User: The target is a DUF4189 domain-containing protein from Oxalicibacterium faecigallinarum, possibly just one domain of it, and the binder is a nanobody.
Target sequence: MTPAHRIALSLAFITPPAFAGNYATCILDKAPGTPYNAAANAVHQYCIAQYPDGYSAVVHGSGGSWLSASYKSGAECIQKKTVDTPSQRAVIMIGVACRRLYDGQSQ
Starting nanobody: QVQLVESGGGLVQPGGSLRLSCVDSRSVDDDDIHNWYRQAPGKERELVAALVGDEFTYYADSVKGRFTISRDNAKNTVYLQMRDLKPEDTAVYYCNLQNIFSTDPGPWGQGTQVTVSS

A model of the two together, with the target as the first chain:
């Protein structure tokens, strides 16, 4: 009955996030709280490396993955995910991801 | 080689209005971002407004409620409607089209000068 069991399992599960996610869900996971635009650029580079198809693979209004919160609209998503996010670029990135995932096409 | 061209700048009194135009003949994609930036003398260029596709808009706090970004798809033109102009709005204004995957908004054109002065 040792705590060693917890440590071994935690370290073994740094896996690529290729399942159930997409570029938009990656942005919503990584971009909130980003303090400046250079850090926002790094978030984009991380997410596009994991999901190279970008928004081409993200269906309008499809919602998040099974791991992410559900929102009633893009507007609700934006309100919740942009809290304490000083980077203007990060706010725009979140806005696009929220709209794509939680709003239908306007045209 | 696409070149975005800004127009509509000028000299205006405080409290006045101007509408800037940016002609872009390419098709609008939901992933495309039309930006307006401005640069005052001796200052760094700053994002003023952004339009993503046809609907999502962002505004810097300093212009929120006074400026409106829009697009006329029939004319392939993005507008920045500026109302209640203040001396602090004096700058060269630049538009650009940025793919959402690009983090670098340059290269920049010549811009259009807006001067707010009595």
């Amino acid at each position: 009955m040792t705590p060693a069991h917890r440590i071994a399992l935690s370290l073994a599960f740094i896996t690529p996030p290729a399942f159930a996610g997409n570029y938009a869900t990656c942005i919503l996971d990584k971009a909130p709280g980003t303090p400046y635009n250079a850090a926002a650029n790094a978030v984009h580079q991380y997410c596009i490396a994991q999901y190279p198809d970008g928004y081409s693979a993200v269906v309008h209004g499809s919602g998040g993955s099974w791991l992410s919160a559900s929102y009633k609209s893009g507007a609700e998503c934006i309100q919740k995910k942009t809290v304490d996010t000083p980077s203007q670029r990060a706010v725009i990135m979140i806005g696009v991801a929220c709209r794509r995932l939680y709003d239908g096409q306007s045209q | 080689q696409v070149q975005l061209v800004e127009s509509g700048g000028g000299l205006v009194q405080p409290g006045g209005s101007l509408r800037l135009s940016c002609v872009d003949s390419r098709s609008v994609d939901d992933d495309d971002i039309h930006n307006w930036y401005r640069q005052a003398p001796g200052k760094e260029r700053e994002l003023v407004a952004a339009l993503v596709g046809d609907e999502f808009t962002y505004y810097a706090d300093s212009v929120k409620g006074r400026f409106t970004i829009s697009r006329d798809n029939a004319k392939n033109t993005v507008y920045l409607q500026m109302r209640d102009l203040k001396p602090e709005d004096t700058a060269v204004y630049y538009c650009n089209l940025q793919n959402i995957f690009s983090t670098d908004p340059g290269p920049w054109g010549q811009g259009t000068q807006v001067t707010v002065s009595s």
What is the site like?

Reply: It is mostly helical. The target offers hydrophobic and aromatic residues such as Tyr23, Ile48, Tyr55, Ile92 and Val96, alongside polar His44 and Gln88 and positively charged Arg89, Arg99 and Arg100. Numbering is sequential along each chain, without an antibody scheme. All structures and binding verdicts here are computed, and none has been checked by experiment.

User: What does Pro105Lys in the nanobody's CDR3 do?

Reply: It is predicted to impair binding. Pro105 has no lasting contact with the target, yet with lysine the nanobody cannot be placed reliably. The contacts don't explain this, though proline may help shape the loop.

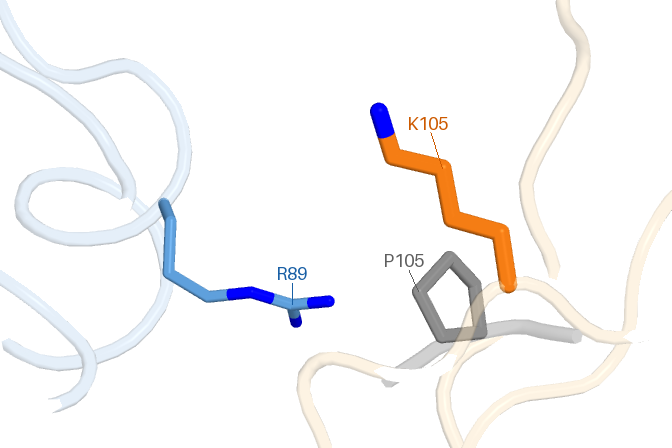
Pro105Lys is shown with target Arg89, with the old side chain gray, the new one orange and target residues blue. Here and below, any dashes link polar atoms that lie close in one sampled model; the text goes by what most predictions agree on, which may be fewer bonds.

User: What about Asp30His in CDR1 with Tyr58Ser in CDR2?

Reply: Predicted binding is weaker. In the starting design, Asp30 hydrogen-bonds to target His60, while Tyr58 hydrogen-bonds to target Gln88 and lies against Gln88, Val91 and Ile92. The variant's position is uncertain. Serine probably cannot cover that patch, but either swap could be responsible.

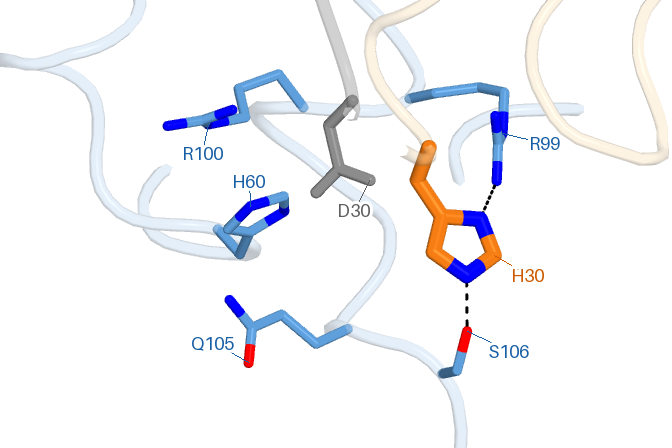
Asp30His is shown with target His60, Arg99 and Arg100.

User: And Phe56Leu with Tyr58Val, both in CDR2?

Reply: The modelled interface deteriorates, and no dependable arrangement emerges. Phe56 rests on target Ile78, Gly95 and Arg99, and Tyr58 covers the neighbouring patch. Both replacements are hydrophobic, but may lack the reach and flat faces of the rings.

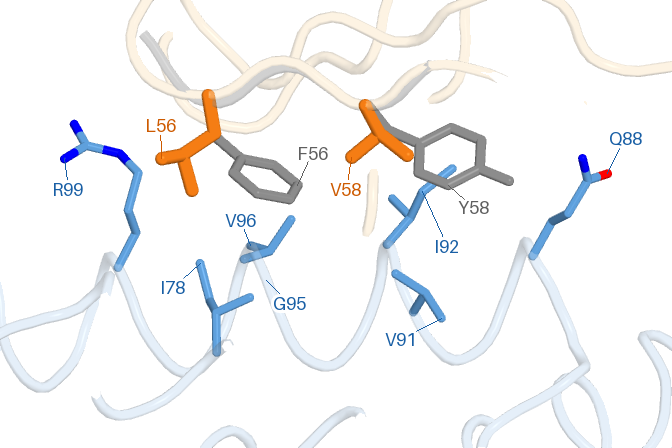
Phe56Leu and Tyr58Val are overlaid on the earlier pose, with target Ile78, Gln88, Ile92 and Arg99.

User: Suppose Phe56Leu comes with Ala50Met, also in CDR2?

Reply: This pair is predicted to diminish binding, with no clear docking position. Ala50 sits against target Ile92, where methionine might be too bulky. Losing the Phe56 ring could equally be the cause.

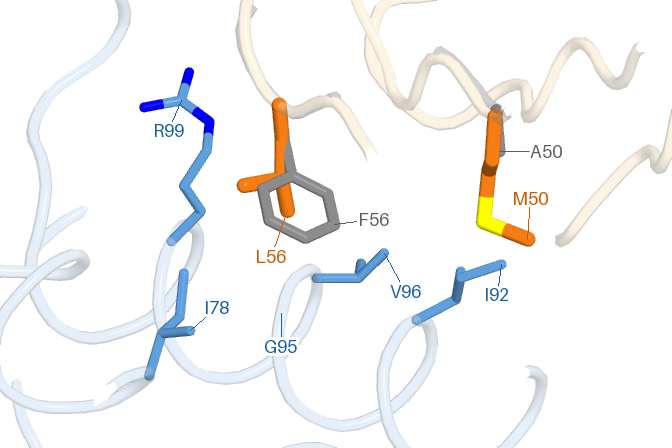
Ala50Met and Phe56Leu are overlaid on the earlier pose, with target Ile78, Ile92 and Arg99.

User: How do Val52Ile in CDR2 and Thr103Val in CDR3 fare?

Reply: They weaken predicted binding and leave the placement unresolved. Val52 touches target Val96, and Thr103 meets target Asn41 and His44. Isoleucine could crowd the first spot, or valine could suit the polar second spot poorly.

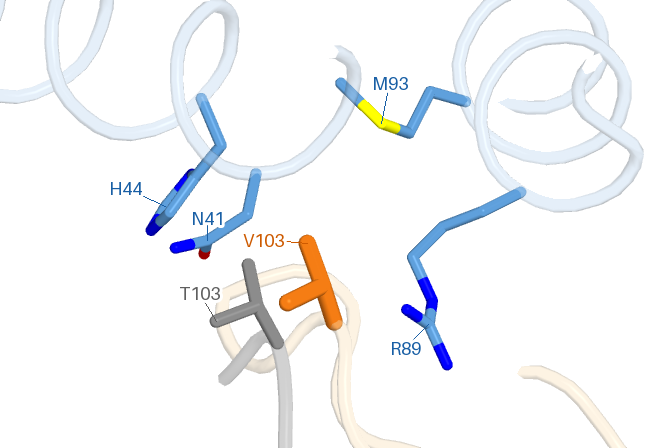
Thr103Val is shown with target Asn41 and His44.

User: What about Tyr58Phe alone?

Reply: It is predicted to impair binding, and the complex is no longer well defined. Phenylalanine keeps the ring but lacks the hydroxyl, which suggests that the hydrogen bond to target Gln88 matters alongside the packing.

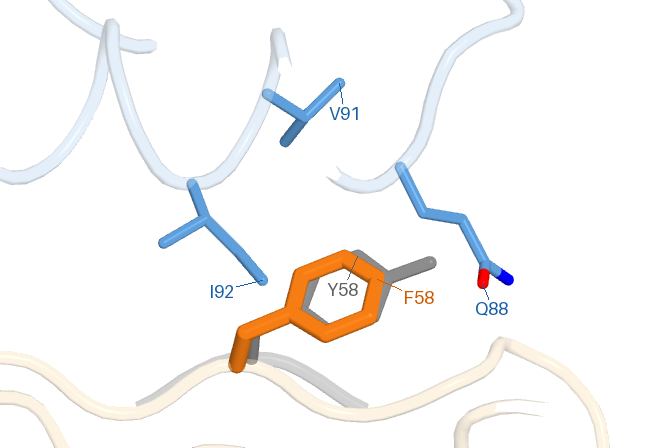
Tyr58Phe is shown with target Gln88, Val91 and Ile92.

User: And Asp31Trp in CDR1 with Phe56Asn?

Reply: The modelled interface deteriorates. Asp31 forms a salt bridge with target Arg100 and touches target Tyr55. Tryptophan removes that negative charge, while asparagine puts a small polar group where Phe56 meets target Ile78. Either could explain why the variant finds no convincing fit.

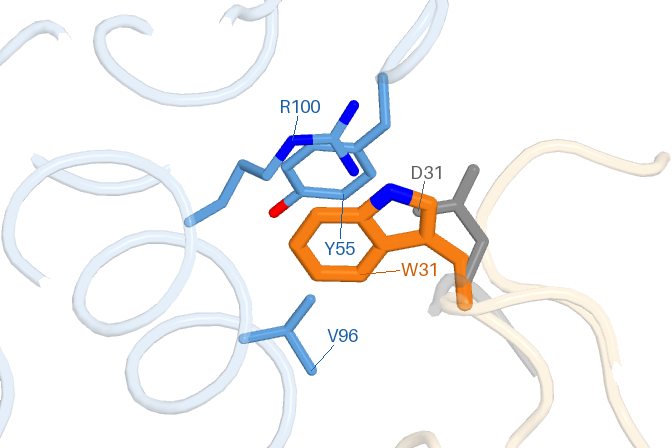
Asp31Trp is overlaid on the earlier pose, with target Tyr55, Val96 and Arg100.

User: What happens with Asp30Thr and Tyr58Asp?

Reply: Predicted binding is weaker, with the nanobody's orientation in doubt. Threonine changes the partner of target His60, and aspartate brings a charge to hydrophobic target Val91 and Ile92. The latter looks costly, although the pair doesn't isolate it.

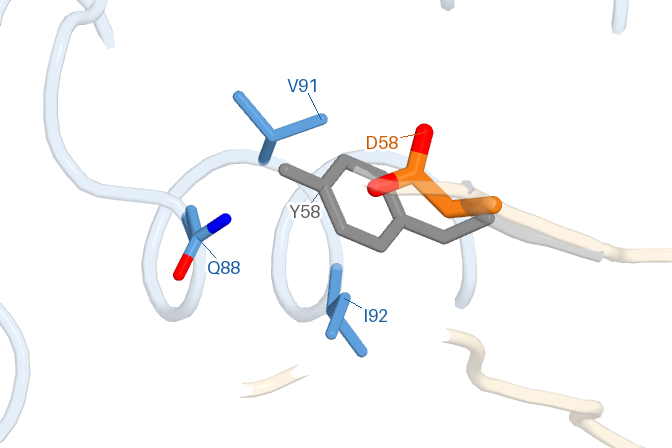
Tyr58Asp is overlaid on the earlier pose, with target Gln88, Val91 and Ile92.

User: How about Asp54Trp in CDR2 with Pro105Ser?

Reply: Together they are predicted to diminish binding, again without a reliable placement. Neither original residue touches the target consistently, so contacts offer no explanation. The starting pose may simply be easy to unsettle, which argues for reading its setbacks cautiously.

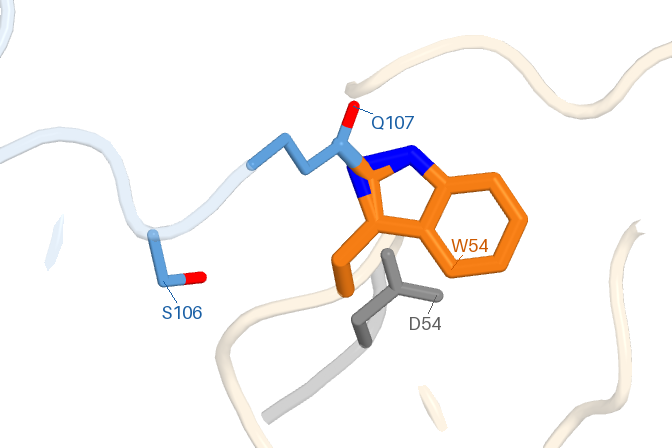
Asp54Trp is shown with target Ser106 and Gln107.

User: What do Asp30Ser and Ile33Met in CDR1 do?

Reply: The modelled interface improves, and this variant becomes the current lead. Position 30 trades its hydrogen bond to target His60 for two to target Arg100, through backbone and side chain. Met33 touches target Ile92, as isoleucine did.

Elsewhere, Phe56 gains target Ile92 and the backbone of Ile100 bonds to target Arg89, while Phe101 loses target Ile48 and Gly54. The nanobody seems to settle a little differently, and neither swap can take sole credit.

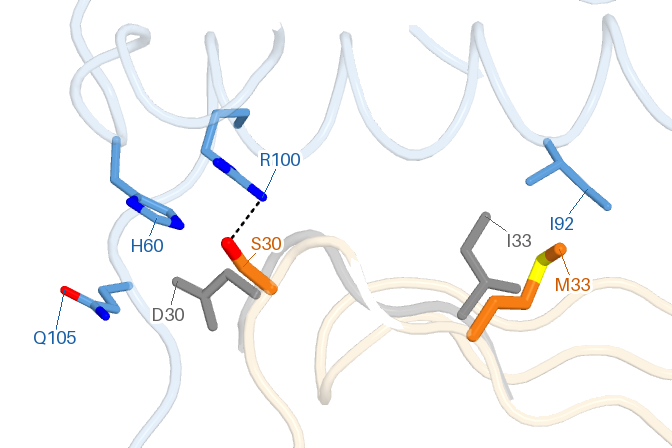
Asp30Ser and Ile33Met are shown with target His60, Ile92 and Arg100.

User: From there, what about Ser30Asp with Asn99His in CDR3?

Reply: This is predicted to boost binding, so it takes over as the current lead. The restored Asp30 keeps only the backbone bond to target Arg100, suggesting that serine's side-chain bond is dispensable. Nanobody position 99 has no persistent target contact before or after, so any effect is probably indirect. Ile100 gains target Ile92 as Met33 loses it, and Phe101 regains target Ile48. Met33 and His99 carry forward.

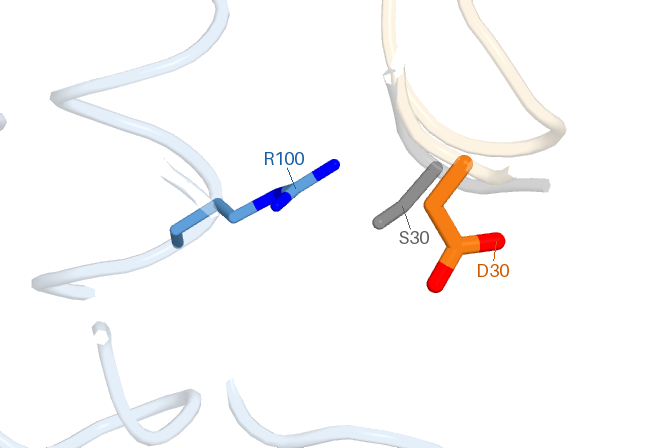
Ser30Asp is shown with target Arg100.

User: And Asp30Ser with Ile100Ser in CDR3?

Reply: Predicted binding is much weaker, and no trustworthy complex forms. In the current lead, Ile100 nestles against target Tyr55, Ile92 and Val96, with its backbone bonded to target Arg89. Since the previous lead tolerates Ser30, losing this hydrophobic side chain is the likelier cause.

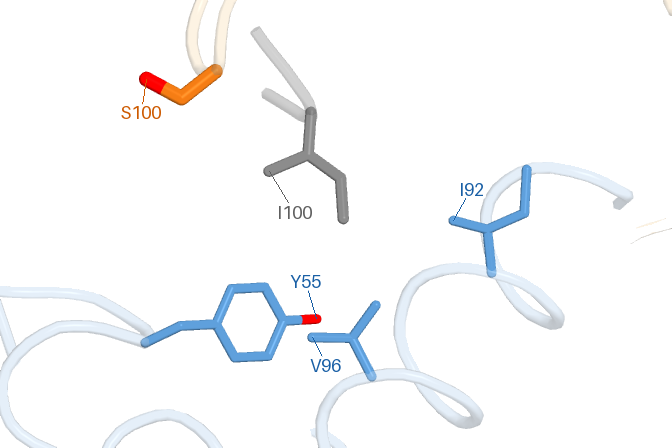
Ile100Ser is overlaid on the earlier pose, with target Tyr55, Ile92 and Val96.

User: What does Tyr58Asp do by itself?

Reply: The modelled interface deteriorates sharply, leaving the docking uncertain. Aspartate is probably too short and too polar to replace a ring that covers target Val91 and Ile92 while bonding to target Gln88.

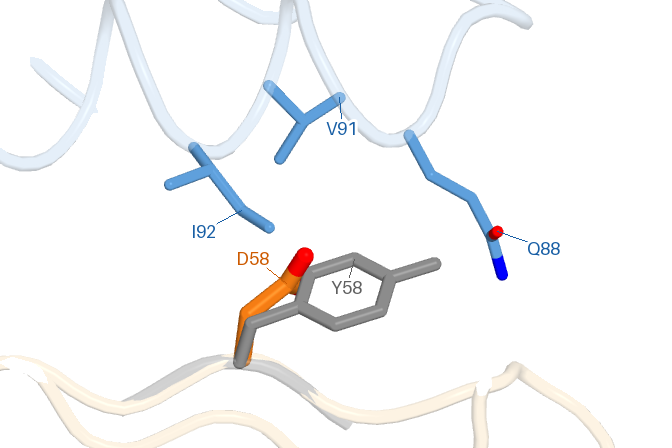
Tyr58Asp is overlaid on the earlier pose, with target Gln88, Val91 and Ile92.

User: And Tyr58Arg?

Reply: It is predicted to impair binding severely, also without a settled position. Arginine is long and can donate hydrogen bonds, but it is flexible and charged. Taken with the phenylalanine and aspartate results, this suggests that the patch around target Gln88 favors ring and hydroxyl together.

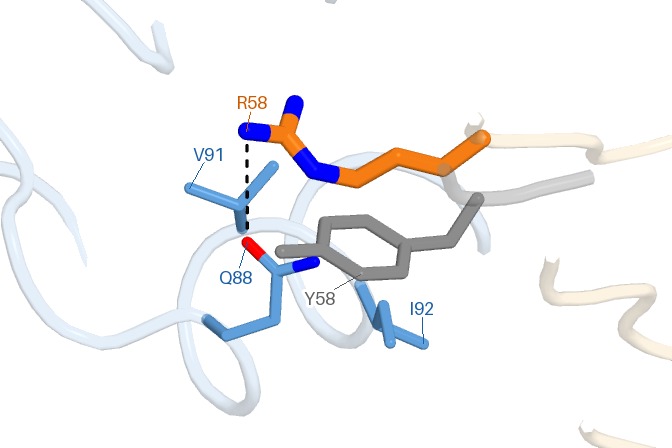
Tyr58Arg is shown with target Gln88, Val91 and Ile92.

User: What about Phe101Tyr in CDR3?

Reply: It is predicted to improve binding and becomes the current lead. The ring keeps its contacts with target Tyr23, His44, Ile48 and Tyr55. Tyr101 adds a hydrogen bond to the backbone of target Tyr55, presumably through its hydroxyl, and its own backbone bonds to target Arg89.

Met33 regains target Ile92, while Ile100 loses target Ile92 and Val96, and Phe56 also loses Val96. The new polar anchoring appears to outweigh those losses.

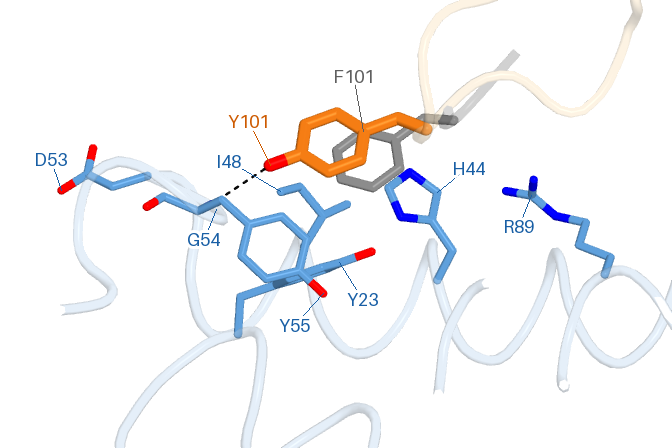
Phe101Tyr is shown with target Tyr23, His44, Ile48, Tyr55 and Arg89.

User: How do Asp32Tyr in CDR1 and Ile100Leu fare?

Reply: Predicted binding is essentially unchanged, so the current lead stays. Position 32 makes no regular target contact with either residue. Leu100 keeps target Tyr55 and adds target Val96 and a backbone bond to target Arg89, but Tyr101 stops packing against Tyr55. Leucine seems a workable hydrophobic substitute, with gains and losses perhaps cancelling.

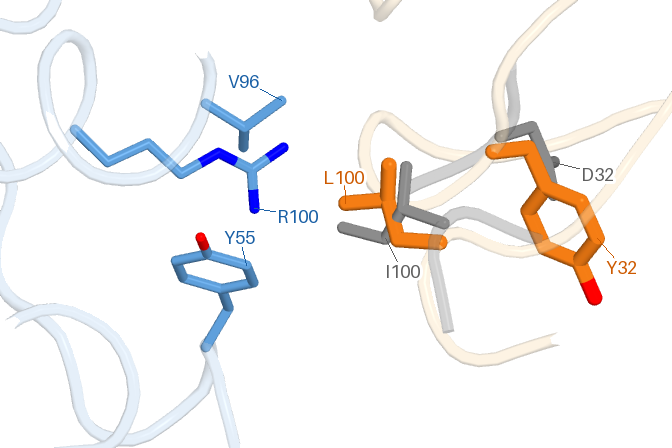
Ile100Leu and Asp32Tyr are shown with target Tyr55, Val96 and Arg100.

User: And Tyr101Ser?

Reply: The swap is predicted to diminish binding. The nanobody still docks, but the ring's packing and the bonds to target Tyr55 and Arg89 give way to a backbone bond to target His44. Asp31 gains a hydrogen bond to target Ser56, and Phe56 regains target Val96, without making up the loss. A hydroxyl apparently needs the ring to position it and fill the space.

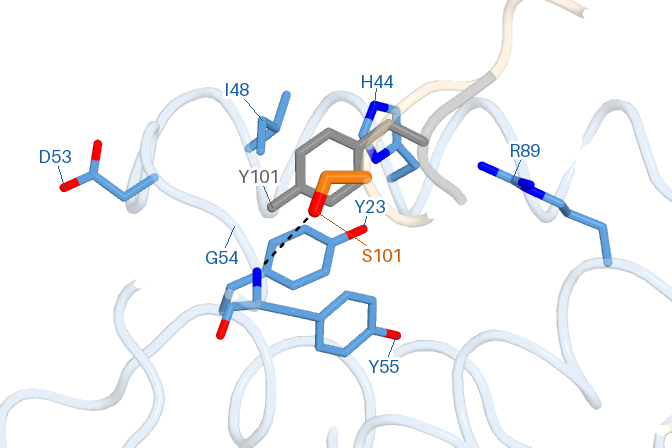
Tyr101Ser is shown with target Tyr23, His44, Ile48, Tyr55 and Arg89.

User: Which design is best overall?

Reply: The one carrying Ile33Met, Asn99His and Phe101Tyr. Its predicted binding is far stronger than the starting design's, and its interface is modelled with confidence.
Final nanobody: QVQLVESGGGLVQPGGSLRLSCVDSRSVDDDDMHNWYRQAPGKERELVAALVGDEFTYYADSVKGRFTISRDNAKNTVYLQMRDLKPEDTAVYYCNLQHIYSTDPGPWGQGTQVTVSS

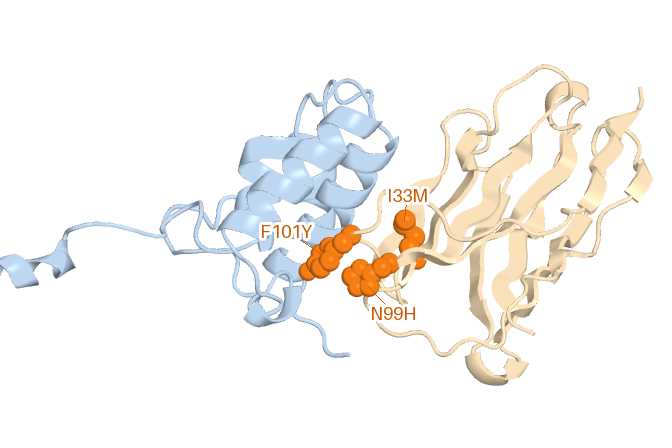
The final complex shows the target in pale blue, the nanobody in pale orange and side chains that differ from the start as orange spheres.

User: What does this target want from a binder?

Reply: The predictions favor two tyrosines that combine packing with hydrogen bonding: Tyr58 against target Gln88, Val91 and Ile92, and Tyr101 among target Tyr23, His44, Ile48 and Tyr55. These have the clearest support from single swaps.

Paired swaps suggest keeping a hydrophobic isoleucine or leucine at nanobody position 100, beside target Tyr55, and Phe56 over target Ile78, Ile92, Gly95 and Arg99. Met33, which meets target Ile92, and His99 belong to the best design, though their separate contributions are unresolved.

In the final model, the nanobody's acidic Asp31 and Glu55 form salt bridges with target Arg100. Backbone bonds link position 30 to that arginine, and positions 101 and 102 to target Arg89.

The predictions disfavor replacing Tyr58, even with phenylalanine, and putting a small polar residue at position 100 or 101. More tentatively, they also disfavor removing the Phe56 ring, the Asp31 charge or Pro105.